Biochemist: The target is an ArsR family transcriptional regulator from Bacillales: MENFECRNTEVVLEKFQVVTPIFQALGDENRQQIIMLLLESKQMNVTQITDKMEISRPAVSHHLKILRQAELIVSDRHGKEIFYSIIAGEFLKQVKDLLQAIESNY

The starting nanobody, numbered sequentially rather than by an antibody scheme, is: QVQLQESGGGLVQAGGSLRLSCKASGITSRIVDMTWYRQAPGKERELVALIFSSGSTYTVDSVKGRFTISRDNVQNTVYLEMNNLKPEDTAVYYCNAELEGEDEDYWGQGTQVTVSS

In silico complex, binder last:
């Protein structure tokens, strides 16, 4: 039995698994807002982010840790201050790879 | 106590290569990431490259394609392979590590890299 679509679905599944942590990290409105702030300002520390949000400083720090563990942002130490910025290239590549794998099975 | 020790710096001519090492000891929890920073004379310290515990890396544009960061999780050592070195790469290079569950990160003492023309 020829089942052309079955041979490519494991590649698609692998690409889904790669991007799953990205979507889980971005599936929160506060983390989305943090990403929007970092897109507008090239880098921000916790105080600057907290000043623009309706949640506590510890909650902001918690969300930043989640975003960093999902590899969406990096921390940059400037003396005693920690500044955060987006890593755009890697997650965009992973999402593009998933889309291309889906298109190849379409 | 966690200690980071850098090694591998030195004097090299432009176009040359160096490999920096940073060994972490006294580790009590999982290392989330390890990062190389550098500070050139008269400039602020800047991020160079980072490796996550997953093995994924991030490298700044100014050294992309020339510098490669890698990690040996068994030895708790991070490496920075520096190729095609340029005089503007001259700096003290610092290793930084962040551990899971800790708010503080750890720094090494730095290793000097000097690239002569």
């Amino acid at each position: 039995m020829e089942n052309f679509e079955c041979r490519n679905t494991e590649v698609v599944l692998e690409k889904f698994q790669v991007v799953t942590p990205i979507f889980q990290a971005l599936g929160d409105e506060n983390r989305q807002q943090i990403i929007m702030l970092l897109l507008e300002s090239k880098q921000m520390n916790v105080t600057q982010i907290t000043d623009k949000m309706e949640i506590s400083r510890p909650a902001v720090s918690h969300h930043l840790k989640i975003l960093r563990q999902a590899e969406l942002i990096v921390s940059d130490r400037h003396g005693k201050e920690i500044f955060y910025s987006i890593i755009a290239g890697e997650f965009l590549k992973q999402v593009k790879d998933l889309l291309q794998a889906i298109e190849s099975n379409y | 106590q966690v200690q980071l020790q850098e090694s591998g710096g030195g004097l090299v001519q432009a176009g040359g290569s160096l490999r920096l090492s940073c060994k972490a000891s006294g580790i009590t929890s999982r290392i989330v990431d390890m990062t190389w920073y550098r500070q050139a004379p008269g400039k602020e310290r800047e991020l160079v490259a980072l490796i996550f515990s997953s093995g994924s890396t991030y490298t700044v544009d100014s050294v992309k394609g020339r510098f490669t960061i890698s990690r040996d999780n068994v030895q708790n050592t991070v490496y920075l392979e520096m190729n095609n070195l340029k005089p503007e790469d001259t700096a003290v290079y610092y290793c930084n590590a962040e551990l899971e569950g800790e708010d503080e990160d750890y720094w090494g003492q730095g290793t000097q890299v000097t690239v002569s023309s």

How does it sit?

Structural biologist: Every structure and binding outcome here is a prediction from modeling, not a measurement. The binder's CDR2 covers target Glu71, Val74 and Ile87, while its Asp33 and Glu98 pair with target Arg68. Binder Tyr37, Asp105 and Trp107 surround target Arg77, and framework Leu47 rests on target Asp76.

Biochemist: Calling the best design so far the parent, what does the edit F52Y do?

Structural biologist: Phe52 in CDR2 packs against target Glu71 and Ile87. The edit is predicted to be deleterious. No reliable pose emerges; perhaps the added hydroxyl crowds the site.

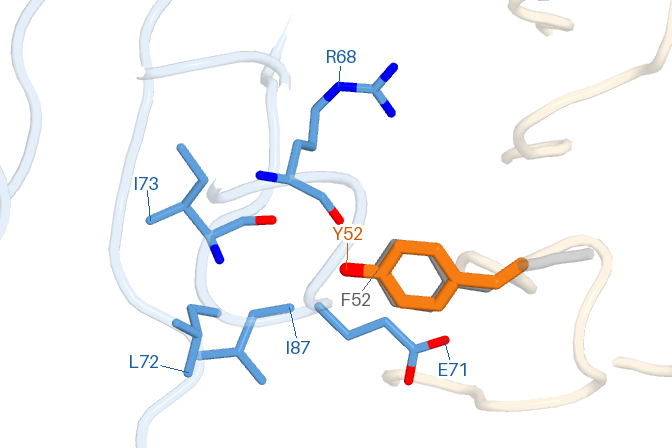
F52Y overlaid on the parent's pose near target Glu71 and Ile87, with old side chain gray, new orange and target blue. Dashes in these pictures mark polar contacts in a single prediction; the text goes by what most predictions agree on, which may be fewer bonds.

Biochemist: What about S53R+E100D+E102Y?

Structural biologist: Ser53 in CDR2 and Glu100 in CDR3 lack steady contacts, and Glu102 grazes target Lys65. Predicted binding is stronger, making this the parent. Asp100 and Tyr102 only brush the target and Arg53 finds no steady partner, so contacts don't explain the gain.

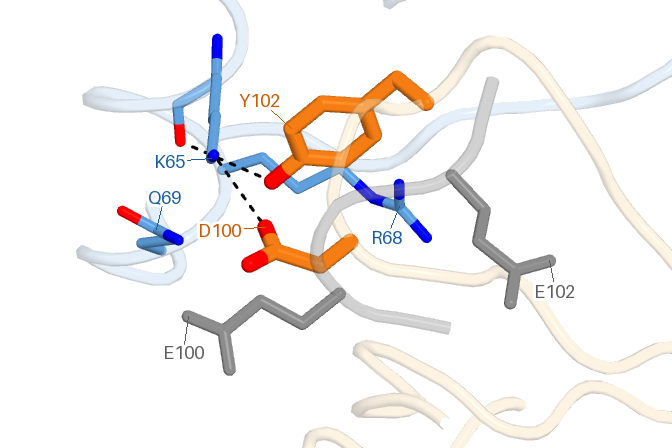
E102Y and E100D near target Lys65, Arg68 and Gln69, with the old binder overlaid on the new pose.

Biochemist: And S56R?

Structural biologist: Ser56 in CDR2 hydrogen-bonds to target Glu71. The calculation favors the edit, and it is kept. Arg56 bonds to Glu71's backbone and forms a salt bridge with its carboxylate, so charge pairing probably helps in this pose. Binder Tyr102 also settles against target Gln69.

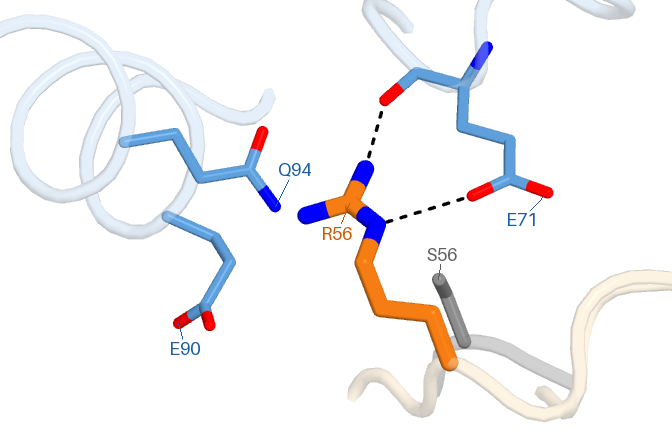
S56R with target Glu71, Glu90 and Gln94.

Biochemist: How does V32I+D33Q+Y58R fare?

Structural biologist: In CDR1, Val32 has no steady partner and Asp33 now only grazes target Arg68; CDR2's Tyr58 lies on target Val74 and Ile87. The set is predicted to be neutral, so the parent stays. The pose shifts: Ile32 meets Arg68, Gln33 bonds to target Ser75's backbone, and Arg58 packs on Ile87. Two binder contacts with target Arg77 disappear, possibly offsetting those gains.

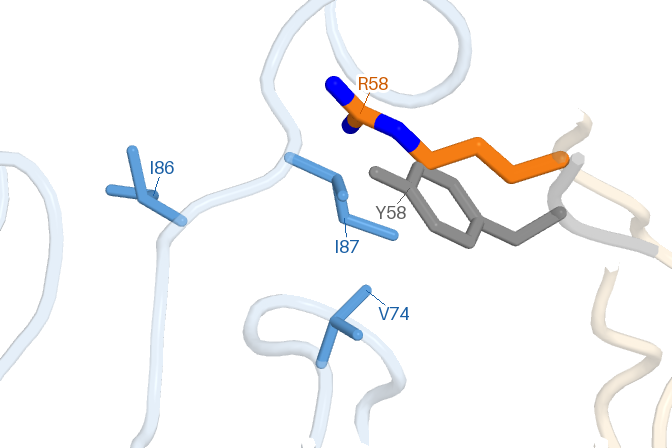
Y58R with target Val74, Ile86 and Ile87.

Biochemist: What of D33Q alone?

Structural biologist: Asp33 sits at the fringe of target Arg68. Predicted affinity is far lower. Gln33 merely brushes Arg68 and target Ser75, and binder Tyr102 leaves Arg68 and target Gln69. In this pose, glutamine seems to surrender a charge without earning a hydrogen bond.

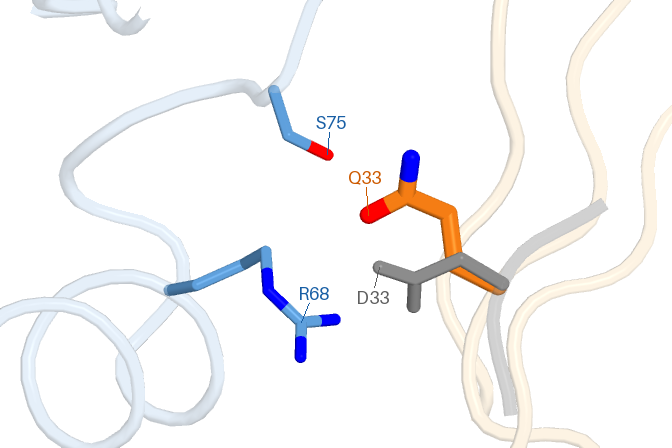
D33Q with target Arg68 and Ser75.

Biochemist: And L50W+Y58D+Y102L?

Structural biologist: Leu50 in CDR2 grazes target Val74, Tyr58 covers Val74 and Ile87, and Tyr102 lies along target Lys65, Arg68 and Gln69. The calculation strongly disfavors this, giving no dependable pose. Tryptophan's bulk or the loss of either tyrosine could be responsible.

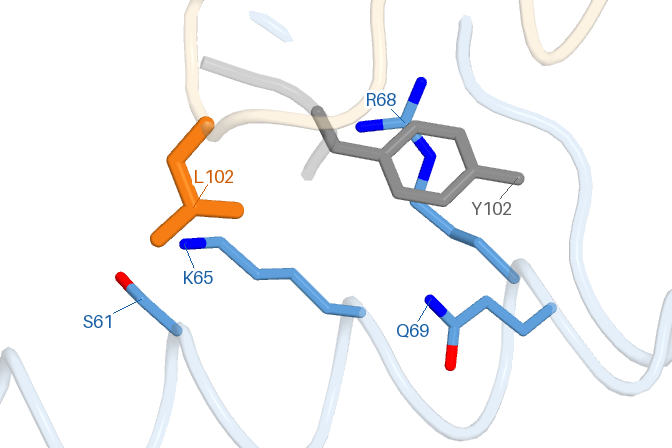
Y102L overlaid on the parent's pose near target Lys65, Arg68 and Gln69.

Biochemist: What happens with E98D+G101P+D105G in CDR3?

Structural biologist: Glu98 pairs with target Arg68 and Arg77, Gly101 skims target Lys65, and Asp105 pairs with Arg77. Predicted binding is much weaker. Asp98 keeps both salt bridges, but Gly105 cannot form one, and binder Tyr102 loses packing. The missing charge or a proline-stiffened loop may be to blame.

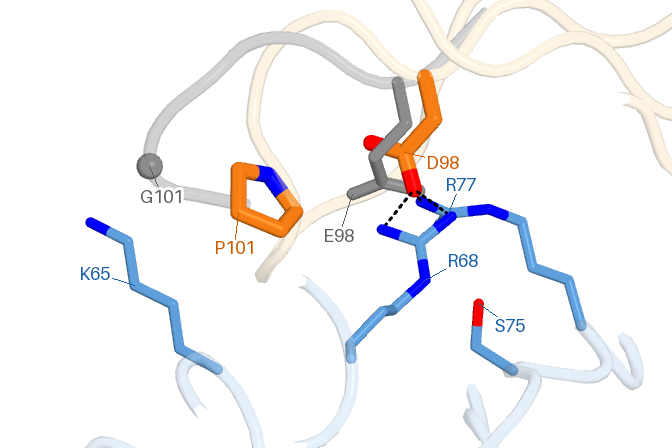
E98D and G101P with target Lys65, Arg68, Ser75 and Arg77.

Biochemist: And F52G+R56K+Y102D?

Structural biologist: Phe52 and Arg56 both engage target Glu71, while Tyr102 rests on the target helix around Arg68. This step is predicted to impair binding severely. No credible pose is found, plausibly because two packing rings vanish together.

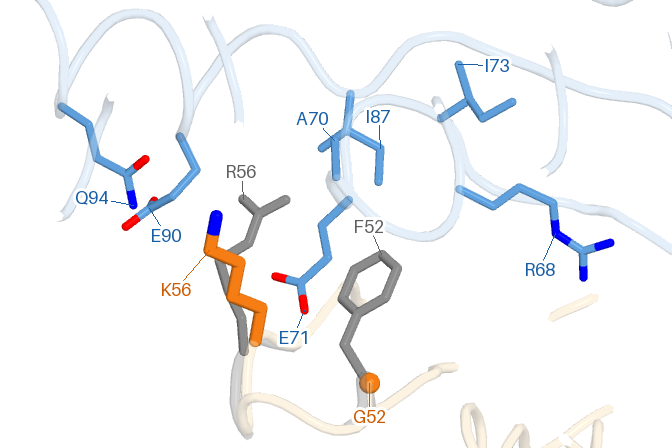
R56K and F52G overlaid on the parent's pose near target Glu71 and Ile87.

Biochemist: How about F52Y+S54Y+G101D?

Structural biologist: Phe52 packs on target Glu71 and Ile87, neighboring Ser54 bonds to Glu71, and Gly101 skims target Lys65. The combination is predicted to be highly deleterious, with no trustworthy pose. F52Y was already disfavored alone, and another tyrosine may add crowding.

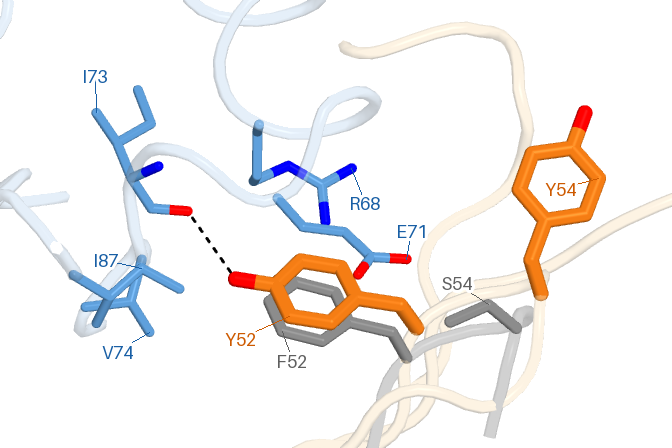
F52Y and S54Y with target Glu71, Val74 and Ile87.

Biochemist: What does R30S+R56S+Y102E do?

Structural biologist: Arg30 in CDR1 has no steady contact, Arg56 pairs with target Glu71, and Tyr102 lines the target helix. Predicted affinity falls sharply, and the pose is uncertain. Losing a salt bridge and an aromatic surface together may be too costly.

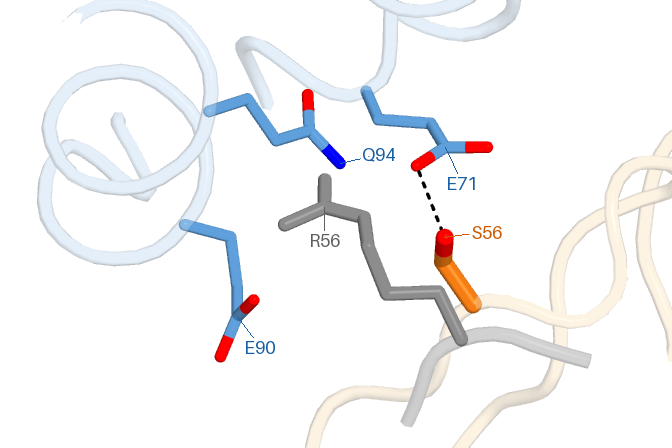
R56S with target Glu71, Glu90 and Gln94.

Biochemist: And D33N+R53N+Y102I?

Structural biologist: Asp33 and Arg53 lightly touch target Arg68 and Glu71, respectively; Tyr102 packs along the helix. This is heavily disfavored by the calculation, and no firm pose results. Every replacement of Tyr102 so far has fared similarly, though always alongside other edits.

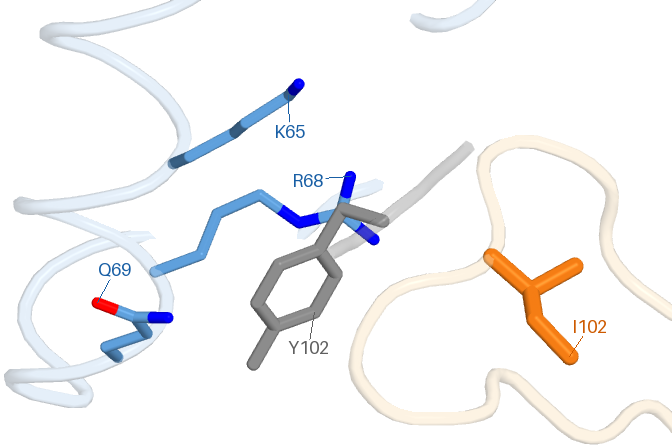
Y102I overlaid on the parent's pose near target Lys65, Arg68 and Gln69.

Biochemist: What about D33Q+F52L+Y58R?

Structural biologist: Asp33 grazes target Arg68, while Phe52 and Tyr58 share target Ile87. The trio is predicted to improve binding and becomes the parent. In a shifted pose, Gln33 bonds to target Ser75's backbone, Leu52 packs on target Glu71, Val74 and Ile87, and Arg58 bonds to target Ser85 and Ile86's backbone. The smaller leucine may let CDR2 settle closer, helping Gln33 find the bond it lacked alone.

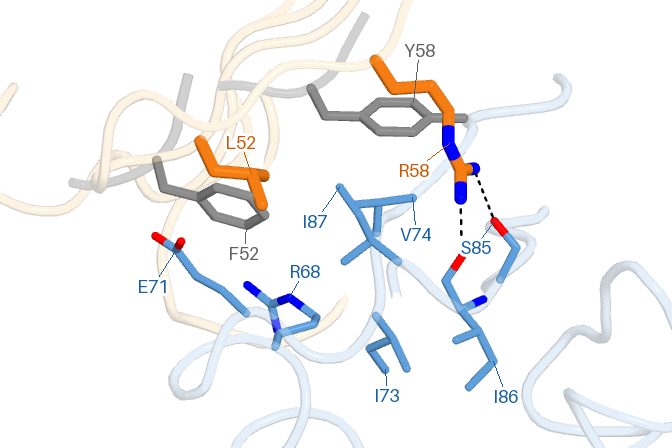
F52L and Y58R with target Glu71, Val74, Ser85, Ile86 and Ile87.

Biochemist: And V32I+R56S+E98G?

Structural biologist: Val32 grazes target Arg68, Arg56 engages target Glu71, Glu90 and Gln94, and Glu98 binds Arg68 and target Ser75. Predicted affinity is higher, so these edits carry forward. Ile32 packs on Arg68, and binder Gln33 gains a bond to Ser75's side chain. Ser56 and Gly98 make only faint contact, suggesting their predecessors' salt bridges are dispensable in this setting.

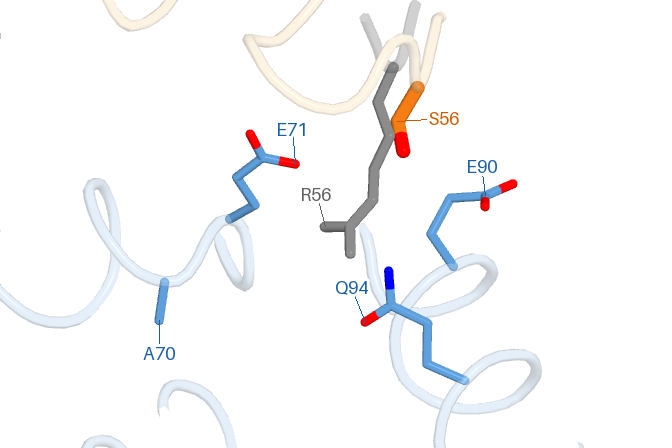
R56S with target Ala70, Glu71, Glu90 and Gln94.

Biochemist: How does L50F+D100Q+D103Q do?

Structural biologist: Leu50 packs on target Val74, Asp100 on target Gln69, and CDR3's Asp103 on target Ile82 while pairing with target Arg77. Predicted binding is weaker. Phe50 keeps Val74 and Gln100's backbone bonds to target Arg68, but Gln103 loses the salt bridge. Binder Leu52 and Arg58 also lose contacts, perhaps displaced by the larger ring.

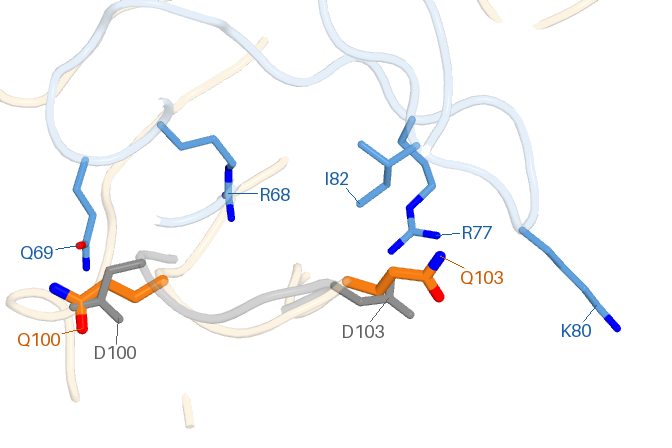
D103Q and D100Q with target Arg68, Gln69, Arg77 and Ile82.

Biochemist: And R53D+S56N+D103Y?

Structural biologist: Arg53's backbone bonds to target Glu71, Ser56 brushes Glu71 and target Glu90, and Asp103 pairs with target Arg77. The calculation disfavors the set. Asn56 and Tyr103 add packing, but the salt bridge goes and Asp53 puts negative charge beside Glu71, probably outweighing that.

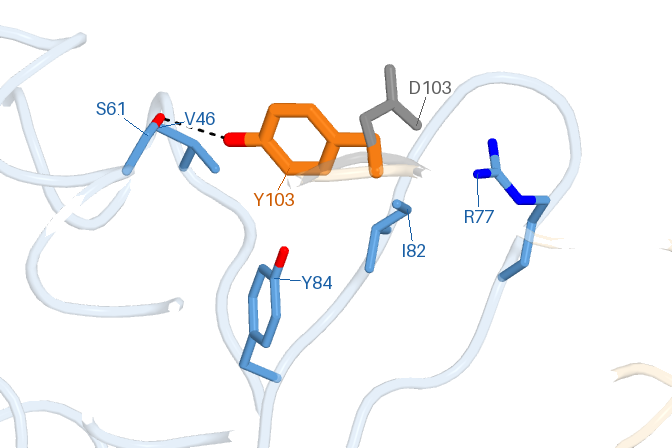
D103Y with target Val46, Ser61, Arg77 and Ile82.

Biochemist: What does S54E do?

Structural biologist: Ser54 bonds to target Glu71 through both backbone and side chain. The edit is predicted to impair binding. Glu54 keeps the backbone bond but brings a carboxylate near Glu71 and target Glu90, making repulsion the likely cause.

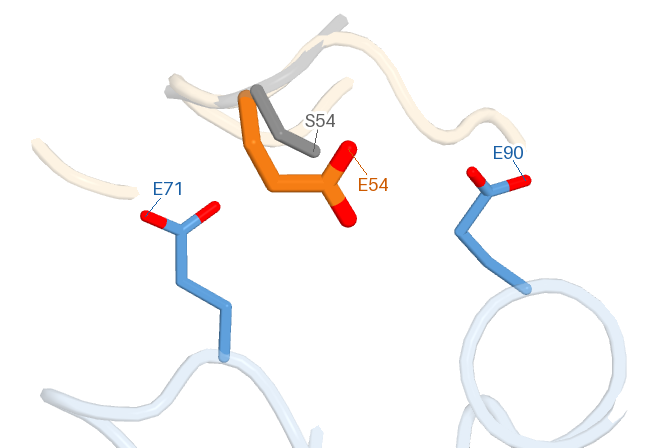
S54E with target Glu71 and Glu90.

Biochemist: And T57I+R58S+D103N?

Structural biologist: Thr57 in CDR2 grazes target Ile87, Arg58 bonds to target Ser85 and Ile86, and Asp103 pairs with target Arg77. Predicted binding is about unchanged, and the parent stands. Ile57 and Ser58 only skim Ile87, while Asn103 hydrogen-bonds to Arg77. Apparently neither Arg58's bonds nor Asp103's charge is essential.

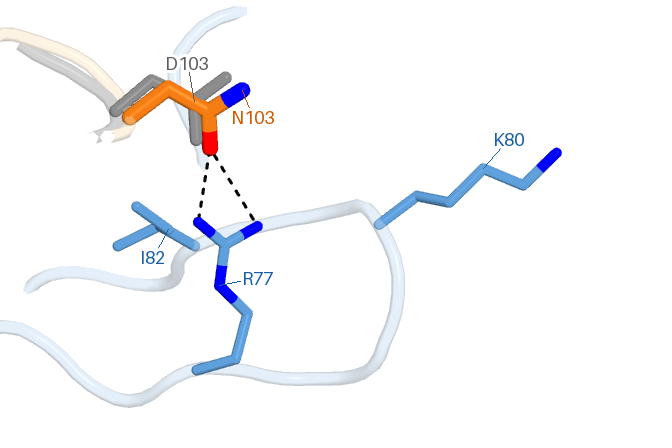
D103N with target Arg77, Lys80 and Ile82.

Biochemist: What about S56T+R58Y+G101L?

Structural biologist: Ser56 brushes target Glu71 and Glu90, Arg58 holds target Ser85 and Ile86, and Gly101's backbone bonds to target Arg68. This is predicted to be neutral and is not kept. Thr56 packs on Glu90 and target Ile87, perhaps offsetting the bonds Tyr58 lacks. Leu101 preserves the backbone bond.

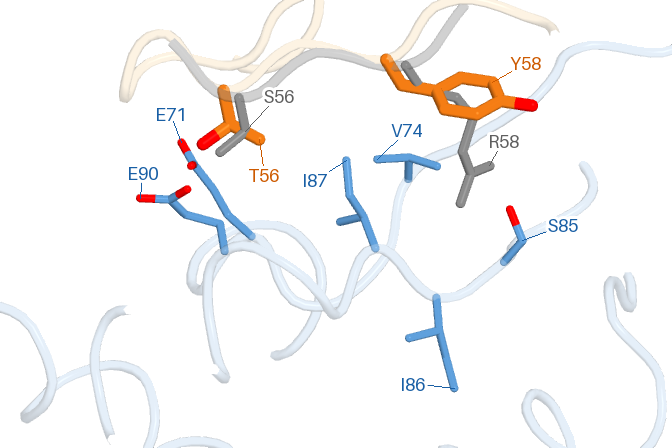
S56T and R58Y with target Glu71, Ser85, Ile87 and Glu90.

Biochemist: Which design is best overall?

Structural biologist: The current parent, carrying V32I+D33Q+F52L+S53R+Y58R+E98G+E100D+E102Y, with position 56 back to serine. It has a confidently modeled interface and far stronger predicted binding than the start: QVQLQESGGGLVQAGGSLRLSCKASGITSRIIQMTWYRQAPGKERELVALILRSGSTRTVDSVKGRFTISRDNVQNTVYLEMNNLKPEDTAVYYCNAGLDGYDEDYWGQGTQVTVSS

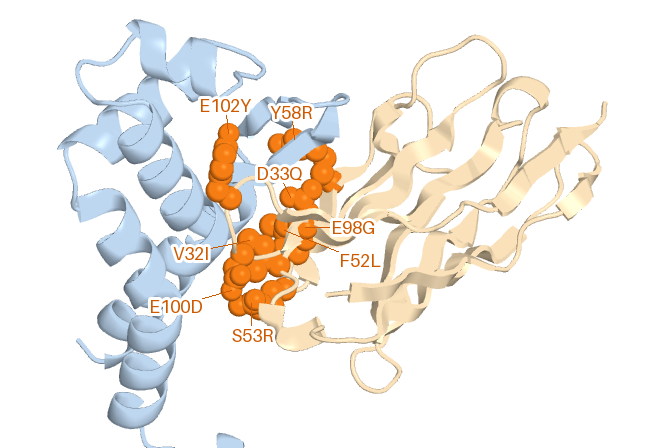
The final complex, with target pale blue, binder pale orange and changed side chains as orange spheres.

Biochemist: So what does this target want?

Structural biologist: The predictions favor moderate-sized hydrophobic side chains, binder Leu50 and Leu52, over target Val74 and Ile87, and a small hydrogen-bond donor, Ser54, at target Glu71. Binder Ile32 packs on target Arg68, and Gln33 suits target Ser75, though only with accompanying edits. CDR3's backbone grips target Arg68 and Gln69, while its Asp103 and Asp105, with framework Tyr37 and Trp107, enclose target Arg77.

Binder positions 56 and 58 appear flexible in the final pose. The calculations argue against acids at binder positions 53 and 54, beside target Glu71, and against tyrosine at 52. Less certainly, since other edits came along, they disfavor large rings at 50 and removing Tyr102 or Asp105.